Mutations in a minibinder directed at a RecO N-terminal domain-containing protein

The starting design was an 80-residue minibinder, modelled with its first two helices lying against a DNA replication/recombination mediator RecO N-terminal domain-containing protein from the Patescibacteria group. Every structure and effect reported here comes from a computational prediction, not from measurement.

Target sequence: MATYQTNAIVLKREDIFEADRIYSLYTEDFGQVKAIAGSVRKINAKLSGHLEPFNIVWVELATKKNGDLFITTALSYQKFLSQNTLPAQAALFAKMADFTCFMLKGSQKDEMLWSYILESFSKADKIEVDNDPPERLASSSRAGEFLNAYKSDFIKIMGFGDNLEEALWYNY

Starting binder sequence: MSKEFLKLLEAFINAAESAKKDNDEEGKEFLKEFAEALLDIAEKTGESEEAKEILRRFIKGFNEEALEEAKELYKELKEQ

Computed backbone of the complex, before any changes:
């Protein structure tokens, strides 16, 4: 059984049979991976609290013979959701995570994109949002404008990340 | 053909294949946005009219024929 350690952001949690959970993690070292934590070892409250969506975590992953990844350790060091988070802000995080999860379905290390994603979630945390309905992030709202810029800049970094000077020129 | 556009075209093709395989309607909406951004990049970097027309077809909606054309184009460009 091989083990790996990496920083990651929790993009998505899926509950499956009998209290198993599949986490979509965007990792600093391995790109996006899916990893299991489940009833075989029952997630204790400490592990579960560290793996809440959109947390930035340090994780230890272990492989089984069949290639499945299991989360053996998780320590969050940045959390974005709380009981005080406004619905529009929570929706913004969720839409950013959904976009990121869709765009990065392969496992590929990308240092520039990793930094961009973490910085973007941190900036999203600081946006002053209106009391917008969460199901409707209007493109003209502050959150909607942030989301549109996040997606546009994300795509540019995917293409131009190794040529930062060229990426800046392209924006002009 | 720029290296950056070729990299993005590959990512676009992979995302489109994934959305098709999974019948991912939300992913197909993201692909429209991706195609719009990629067309803007293609216009600014001077990519071929063939590349731009494939992207325009995707902007109108998910199109399997355009996906196959994109894959053929990518293969040709990779081999150059």
């Amino acid at each position: 059984m091989a083990t790996y350690q990496t920083n990651a952001i929790v993009l998505k949690r899926e509950d499956i049979f009998e209290a198993d959970r599949i986490y979509s993690l965007y990792t600093e070292d391995f790109g996006q991976v899916k990893a299991i934590a489940g009833s075989v070892r029952k997630i204790n409250a400490k592990l579960s609290g560290h793996l809440e969506p959109f947390n930035i975590v340090w994780v230890e992953l272990a492989t089984k013979k069949n290639g499945d990844l299991f989360i053996t350790t998780a320590l969050s060091y940045q959390k974005f959701l709380s009981q005080n988070t406004l619905p529009a802000q929570a929706a913004l995080f969720a839409k950013m995570a959904d976009f990121t999860c869709f765009m990065l379905k392969g496992s590929q290390k990308d240092e520039m994109l990793w930094s961009y994603i973490l910085e973007s979630f941190s900036k999203a945390d600081k946006i002053e949002v209106d009391n917008d309905p969460p199901e409707r992030l209007a493109s003209s709202s502050r959150a909607g404008e942030f989301l549109n810029a996040y997606k546009s800049d994300f795509i540019k970094i995917m293409g131009f990340g190794d040529n930062l000077e060229e990426a800046l020129w392209y924006n002009y | 053909m720029s290296k950056e556009f070729l990299k993005l075209l590959e990512a676009f093709i992979n995302a489109a294949e994934s959305a098709k395989k999974d019948n991912d309607e939300e992913g197909k909406e993201f692909l429209k946005e991706f195609a719009e951004a990629l067309l803007d990049i293609a216009e600014k970097t001077g990519e071929s009219e063939e590349a731009k027309e494939i992207l325009r077809r995707f902007i109108k909606g998910f199109n399997e024929e355009a996906l196959e054309e994109a894959k053929e184009l990518y293969k040709e460009l990779k081999e150059q």

Binder helix 1 ran from the target loop at G159 and F160, past M158 and F102, to K105. Helix 2 covered target F99, F102, M103 and I155 and reached Y170, with a salt bridge to K151 along the way. Each trial mutated the working design, the best obtained up to that point, and was compared with it.

Trial 1. F34M replaced a helix 2 phenylalanine that rested on target M103 and I155. The prediction suggested far poorer binding, and the mutation was discarded. No reliable complex emerged, so new contacts could not be assigned. Methionine is also hydrophobic, but its flexible, unbranched chain may have supported this patch less firmly.

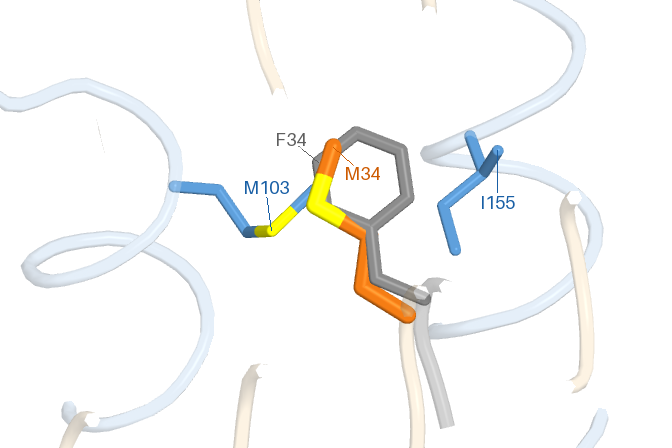
F34M beside target M103 and I155, with the old side chain in gray, the new one in orange and target residues in blue. These views use one predicted model apiece and draw its polar contacts as dashes; the text goes by what most predictions agree on, which may be fewer bonds.

Trial 2. E4L altered a helix 1 glutamate that lay against target G159 and F160, hydrogen-bonded to N163 and sat near the like-charged E166. The binder ended up with much worse predicted binding, and E4 stayed. The model could not place the variant with confidence. Leucine removes the repulsion but cannot form the hydrogen bond, which may have mattered in this starting arrangement.

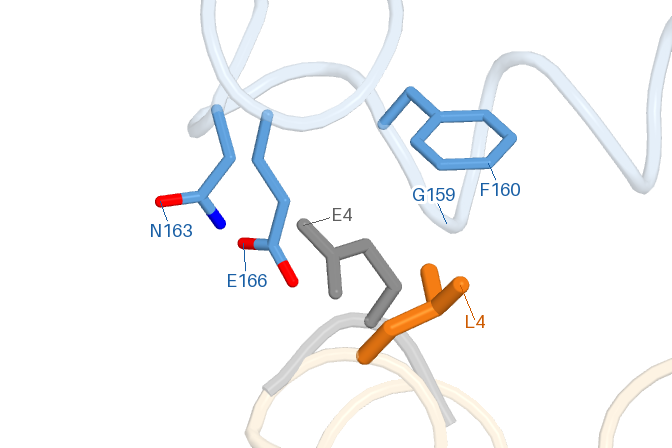
E4L with target G159, F160, N163 and E166.

Trial 3. K7E and L31I were made together. Binder K7 had contacted target M158 and hydrogen-bonded to its backbone, while L31 lay on F102. Predicted affinity dropped sharply, and neither mutation was kept. No dependable binding mode was found. Glutamate cannot donate a hydrogen bond as lysine does, and isoleucine branches closer to the backbone than leucine, so either could have been responsible.

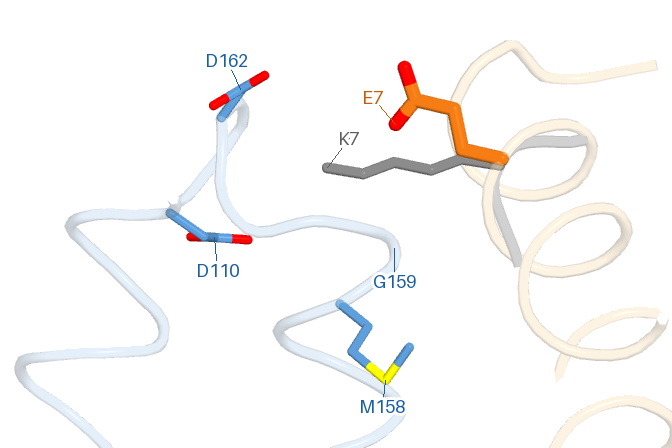
K7E, overlaid on the earlier design's pose, with target D110, M158, G159 and D162.

Trial 4. A15H and F30Y changed an alanine touching target F102 and a phenylalanine set against D98, F99 and F102. The pair appeared to hurt predicted binding and was set aside. The variant's placement was uncertain. Both mutations brought polar groups to a largely hydrophobic patch, a possible cost that could not be assigned to either alone.

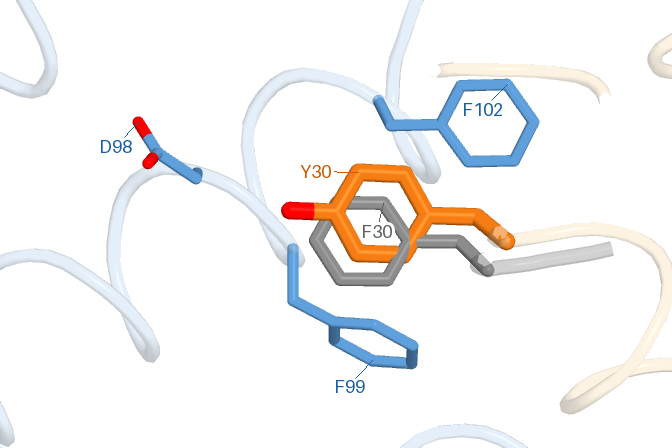
F30Y with target D98, F99 and F102.

Trial 5. A11R lengthened a helix 1 residue that only grazed target M158. The interface was predicted to become much stronger, and this variant became the working design. R11 formed a salt bridge with target D110, lay along M158 and hydrogen-bonded to its backbone. The binder shifted: its K7 exchanged the hydrogen bond to M158 for one to the F160 backbone and met G159 and L164, while its K44 left Y170. Arginine's reach and hydrogen-bond donors probably let it engage groups inaccessible to alanine.

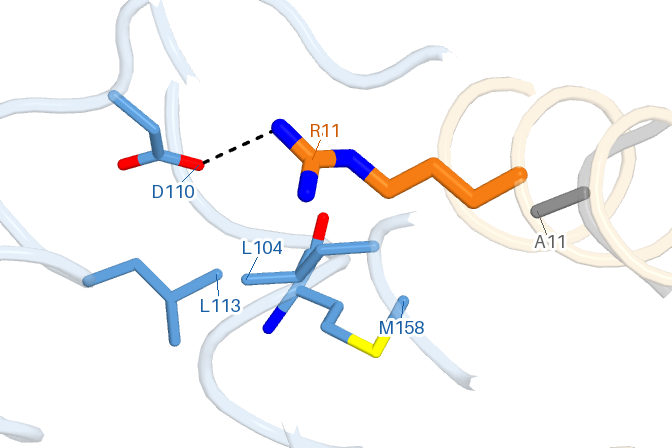
A11R with target L104, D110, L113 and M158.

Trial 6. S18E replaced a helix 1 serine in contact with target K105. Relative to the working design, the variant was predicted to be far worse, and it was dropped. Although an acid beside a lysine might seem favorable, E18 made no lasting target contact. The binder moved, and its K7 lost contact with G159, F160 and L164. The penalty may have reflected this displacement more than any local intolerance of glutamate.

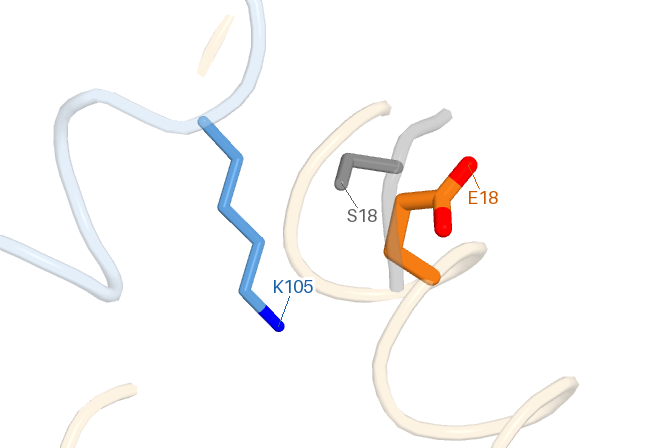
S18E with target K105.

Trial 7. E33D and I41N were combined in helix 2. E33 had formed a salt bridge with target K151, and I41 no longer touched the target consistently. The calculation suggested better binding, and both mutations were carried forward. D33 kept the salt bridge and also nestled against K151, N41 made no stable contact, and binder N14 gained contact with target L168. The shorter acid may have fitted more snugly, or a polar residue may have suited the unengaged position 41; the two were not separated.

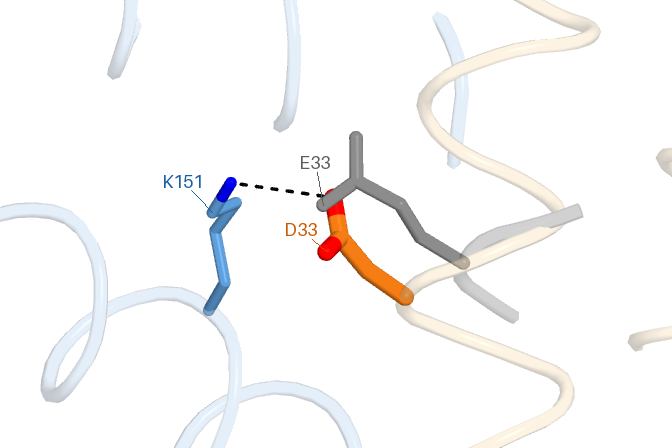
E33D with target K151.

Trial 8. A15Y and F34I changed the alanine on target F102 and the phenylalanine then touching M103, I155 and M158. The binder ended up with better predicted binding, and both mutations entered the working design. Y15 spanned target F102, M103 and F160 and hydrogen-bonded to the M103 backbone, while I34 met M103, I155 and F160. As the binder resettled, its L8 and R11 reached F160 and its F30 reached K151, whereas E4 and K7 left G159 and K7 lost its bond to the F160 backbone. Enlarging one side chain while trimming the other plausibly improved the fit around F160, though neither was tested alone.

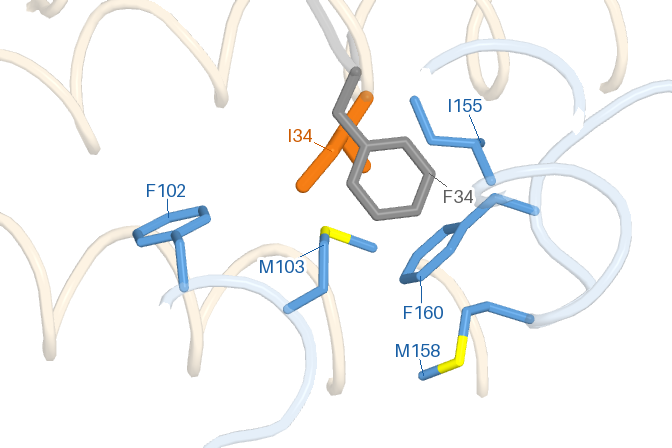
F34I with target F102, M103, I155, M158 and F160.

Trial 9. E4K was paired with S18E. By then E4 had no persistent target contact, and S18 hydrogen-bonded to target K105. Predicted affinity scarcely moved, and the working design was retained. K4 merely brushed G159, and E18 only just reached K105. The contrast with trial 6 suggested that the cost of S18E depended on the rest of the binder, perhaps because the remodelled interface held its position better.

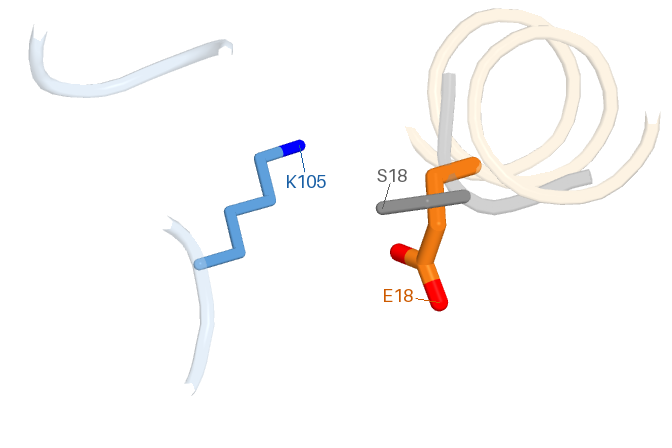
S18E with target K105.

Trial 10. E4K alone reversed the charge of the same disengaged glutamate. It appeared neutral for predicted binding and was not adopted. K4 also stayed clear of the target, and binder D40 was no longer close to the like-charged target D162. Position 4 probably mattered little once it had left the interface, unlike in trial 2.

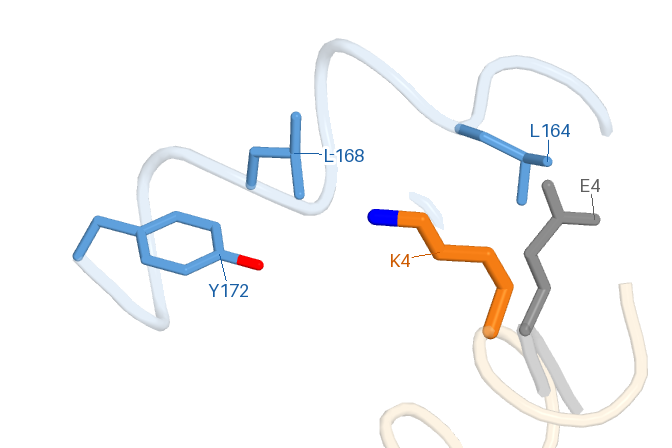
E4K with target L164, L168 and Y172.

Trial 11. Y15E and F30L removed two aromatic rings. Y15 had lain on target F102, M103 and F160 and bonded to the M103 backbone, and F30 had touched D98, F99, F102 and K151. The interface was predicted to become much weaker, and the pair was rejected. No trustworthy structure resulted. A charge in the hydrophobic patch and a smaller residue at position 30 were both plausible causes.

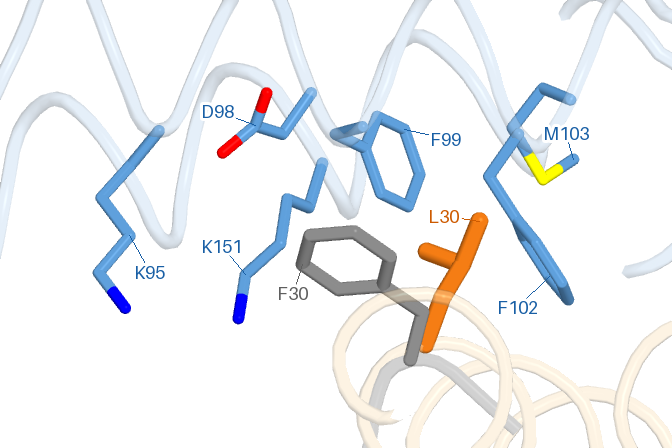
F30L, overlaid on the earlier design's pose, with target K95, D98, F99, F102, M103 and K151.

Trial 12. D22E was combined with F30L, lengthening the acid paired with target K105 and replacing the ring that lay on D98, F99, F102 and K151. Against the working design, the variant was computed to be far worse and was not kept. Its position on the target was unresolved. Leucine may have been a poor substitute for a flat ring against the target's phenylalanines, although this pair alone could not establish that.

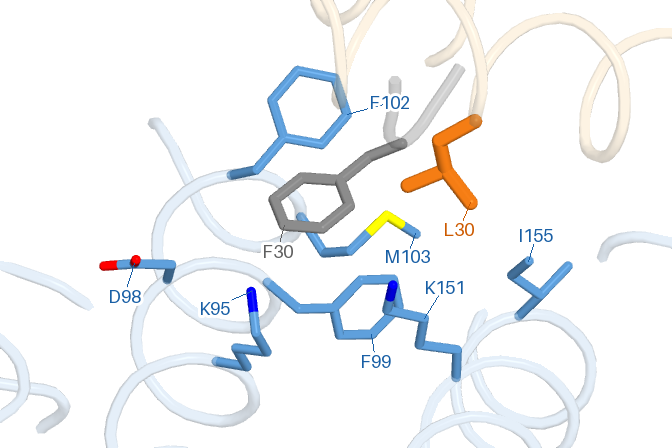
F30L with target K95, D98, F99, F102, M103, K151 and I155.

Trial 13. D22E was made alone, at the aspartate salt-bridged to target K105. The prediction suggested essentially unchanged binding, and D22 remained. E22 preserved the salt bridge, presumably because a flexible loop lysine can accommodate either acid. This pointed to F30L as the main cause of the loss in trial 12.

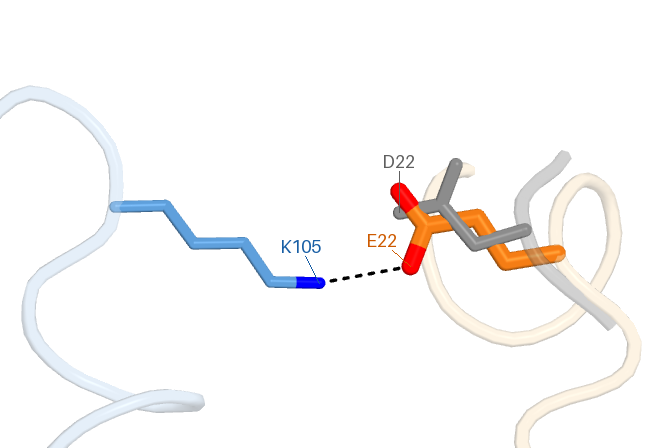
D22E with target K105.

Trial 14. D33L and A37L replaced the aspartate paired with target K151 and the alanine against F160. The binder ended up with far worse predicted binding, and both were discarded. L33 touched K151 and I155 but could form no salt bridge, and L37 contacted I155 instead of F160. Binder E26 also lost its salt bridge to target K95. The added hydrophobic surface apparently did not make up for the lost charge pairs, or the larger residue crowded position 37.

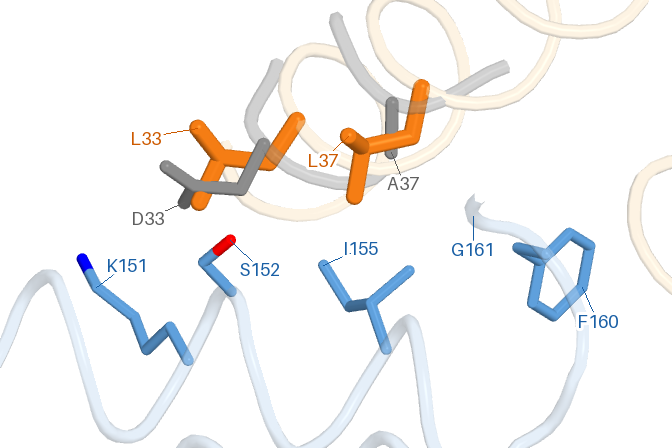
D33L and A37L with target K151, S152, I155, F160 and G161.

Trial 15. K32S shortened a helix 2 lysine with no regular target contact. Predicted affinity stayed about level, and the mutation was not taken forward. S32 was likewise out of contact, which probably explained the lack of effect.

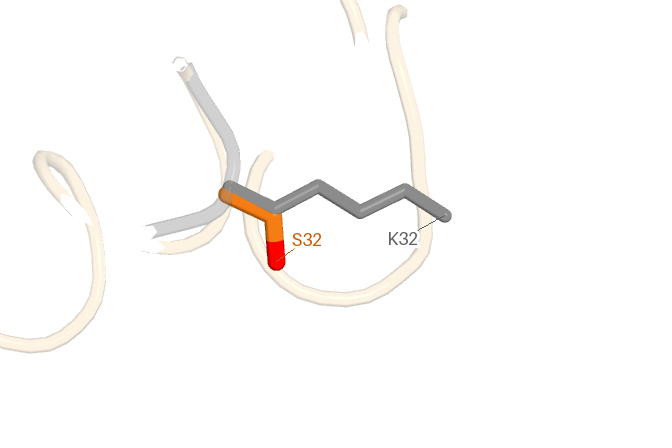
K32S, with no target residue near enough to be drawn.

Trial 16. R11Y replaced the arginine that hydrogen-bonded to the target M158 backbone and lay on F160. It appeared to hurt predicted binding severely, and R11 was retained. The model gave no convincing complex. A rigid ring probably could not reproduce arginine's combination of a flexible stem and a hydrogen-bonding tip.

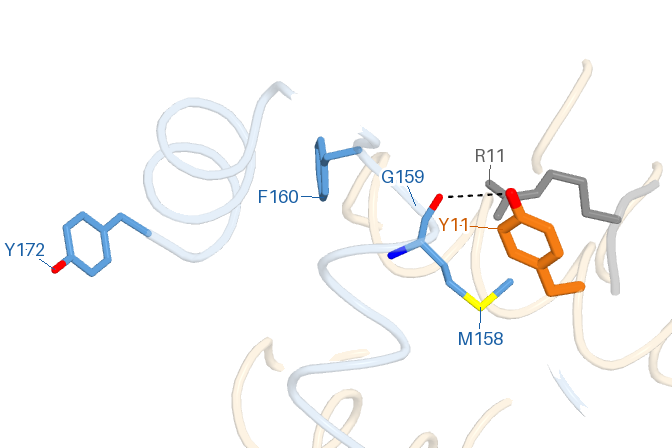
R11Y with target M158, G159, F160 and Y172.

Trial 17. R11L and F30A changed that same arginine and the phenylalanine on target D98, F99, F102 and K151. The interface was predicted to become far weaker, and neither was kept. L11 only skimmed target L164, and A30 retained just F99 and F102. The binder shifted, losing the contacts of its E26 with K95, L31 with F102 and N41 with the G161 backbone. Both mutations probably contributed, since other replacements at each position had also fared poorly.

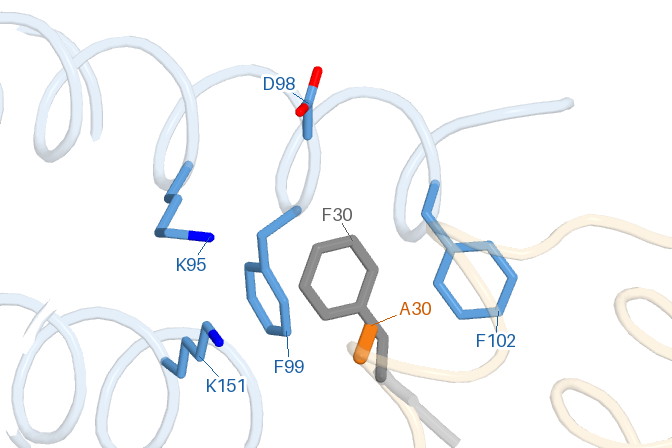
F30A with target K95, D98, F99, F102 and K151.

The best design overall was that of trial 8, carrying A11R, A15Y, E33D, F34I and I41N. It was predicted to bind far better than the starting design, with a confidently modelled interface.

Final binder sequence: MSKEFLKLLERFINYAESAKKDNDEEGKEFLKDIAEALLDNAEKTGESEEAKEILRRFIKGFNEEALEEAKELYKELKEQ

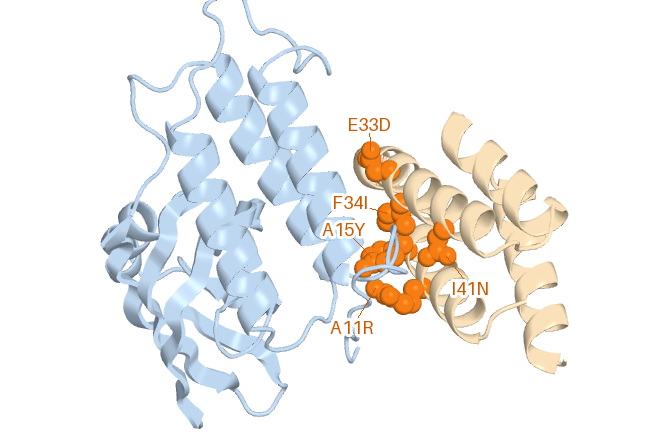
The whole final complex, with the target in pale blue, the binder in pale orange and side chains differing from the start as orange spheres.

On this target, the predictions favored close coverage of the hydrophobic surface formed by F99, F102, M103, I155 and F160. In the binder, this meant phenylalanine at position 30 and the combination of tyrosine at 15 with isoleucine at 34, supported by L8, A19, L31 and A37. Arginine at 11, reaching the target M158 backbone and F160, gave the clearest single gain. Around this core, binder acids paired with target lysines: D33 with K151, E26 with K95 and either acid at 22 with K105. Binder N41 and K44 met the target loop at G161 and D162, while positions 4 and 32 tolerated the changes tried in the final design.

The predictions argued against shrinking F30 or replacing R11 with leucine or tyrosine. Methionine at 34 was disfavored in the starting design, and glutamate at 18 was at best neutral. Glutamate at 15 and leucines at 33 and 37 also warrant caution, although they were tested only in paired mutations.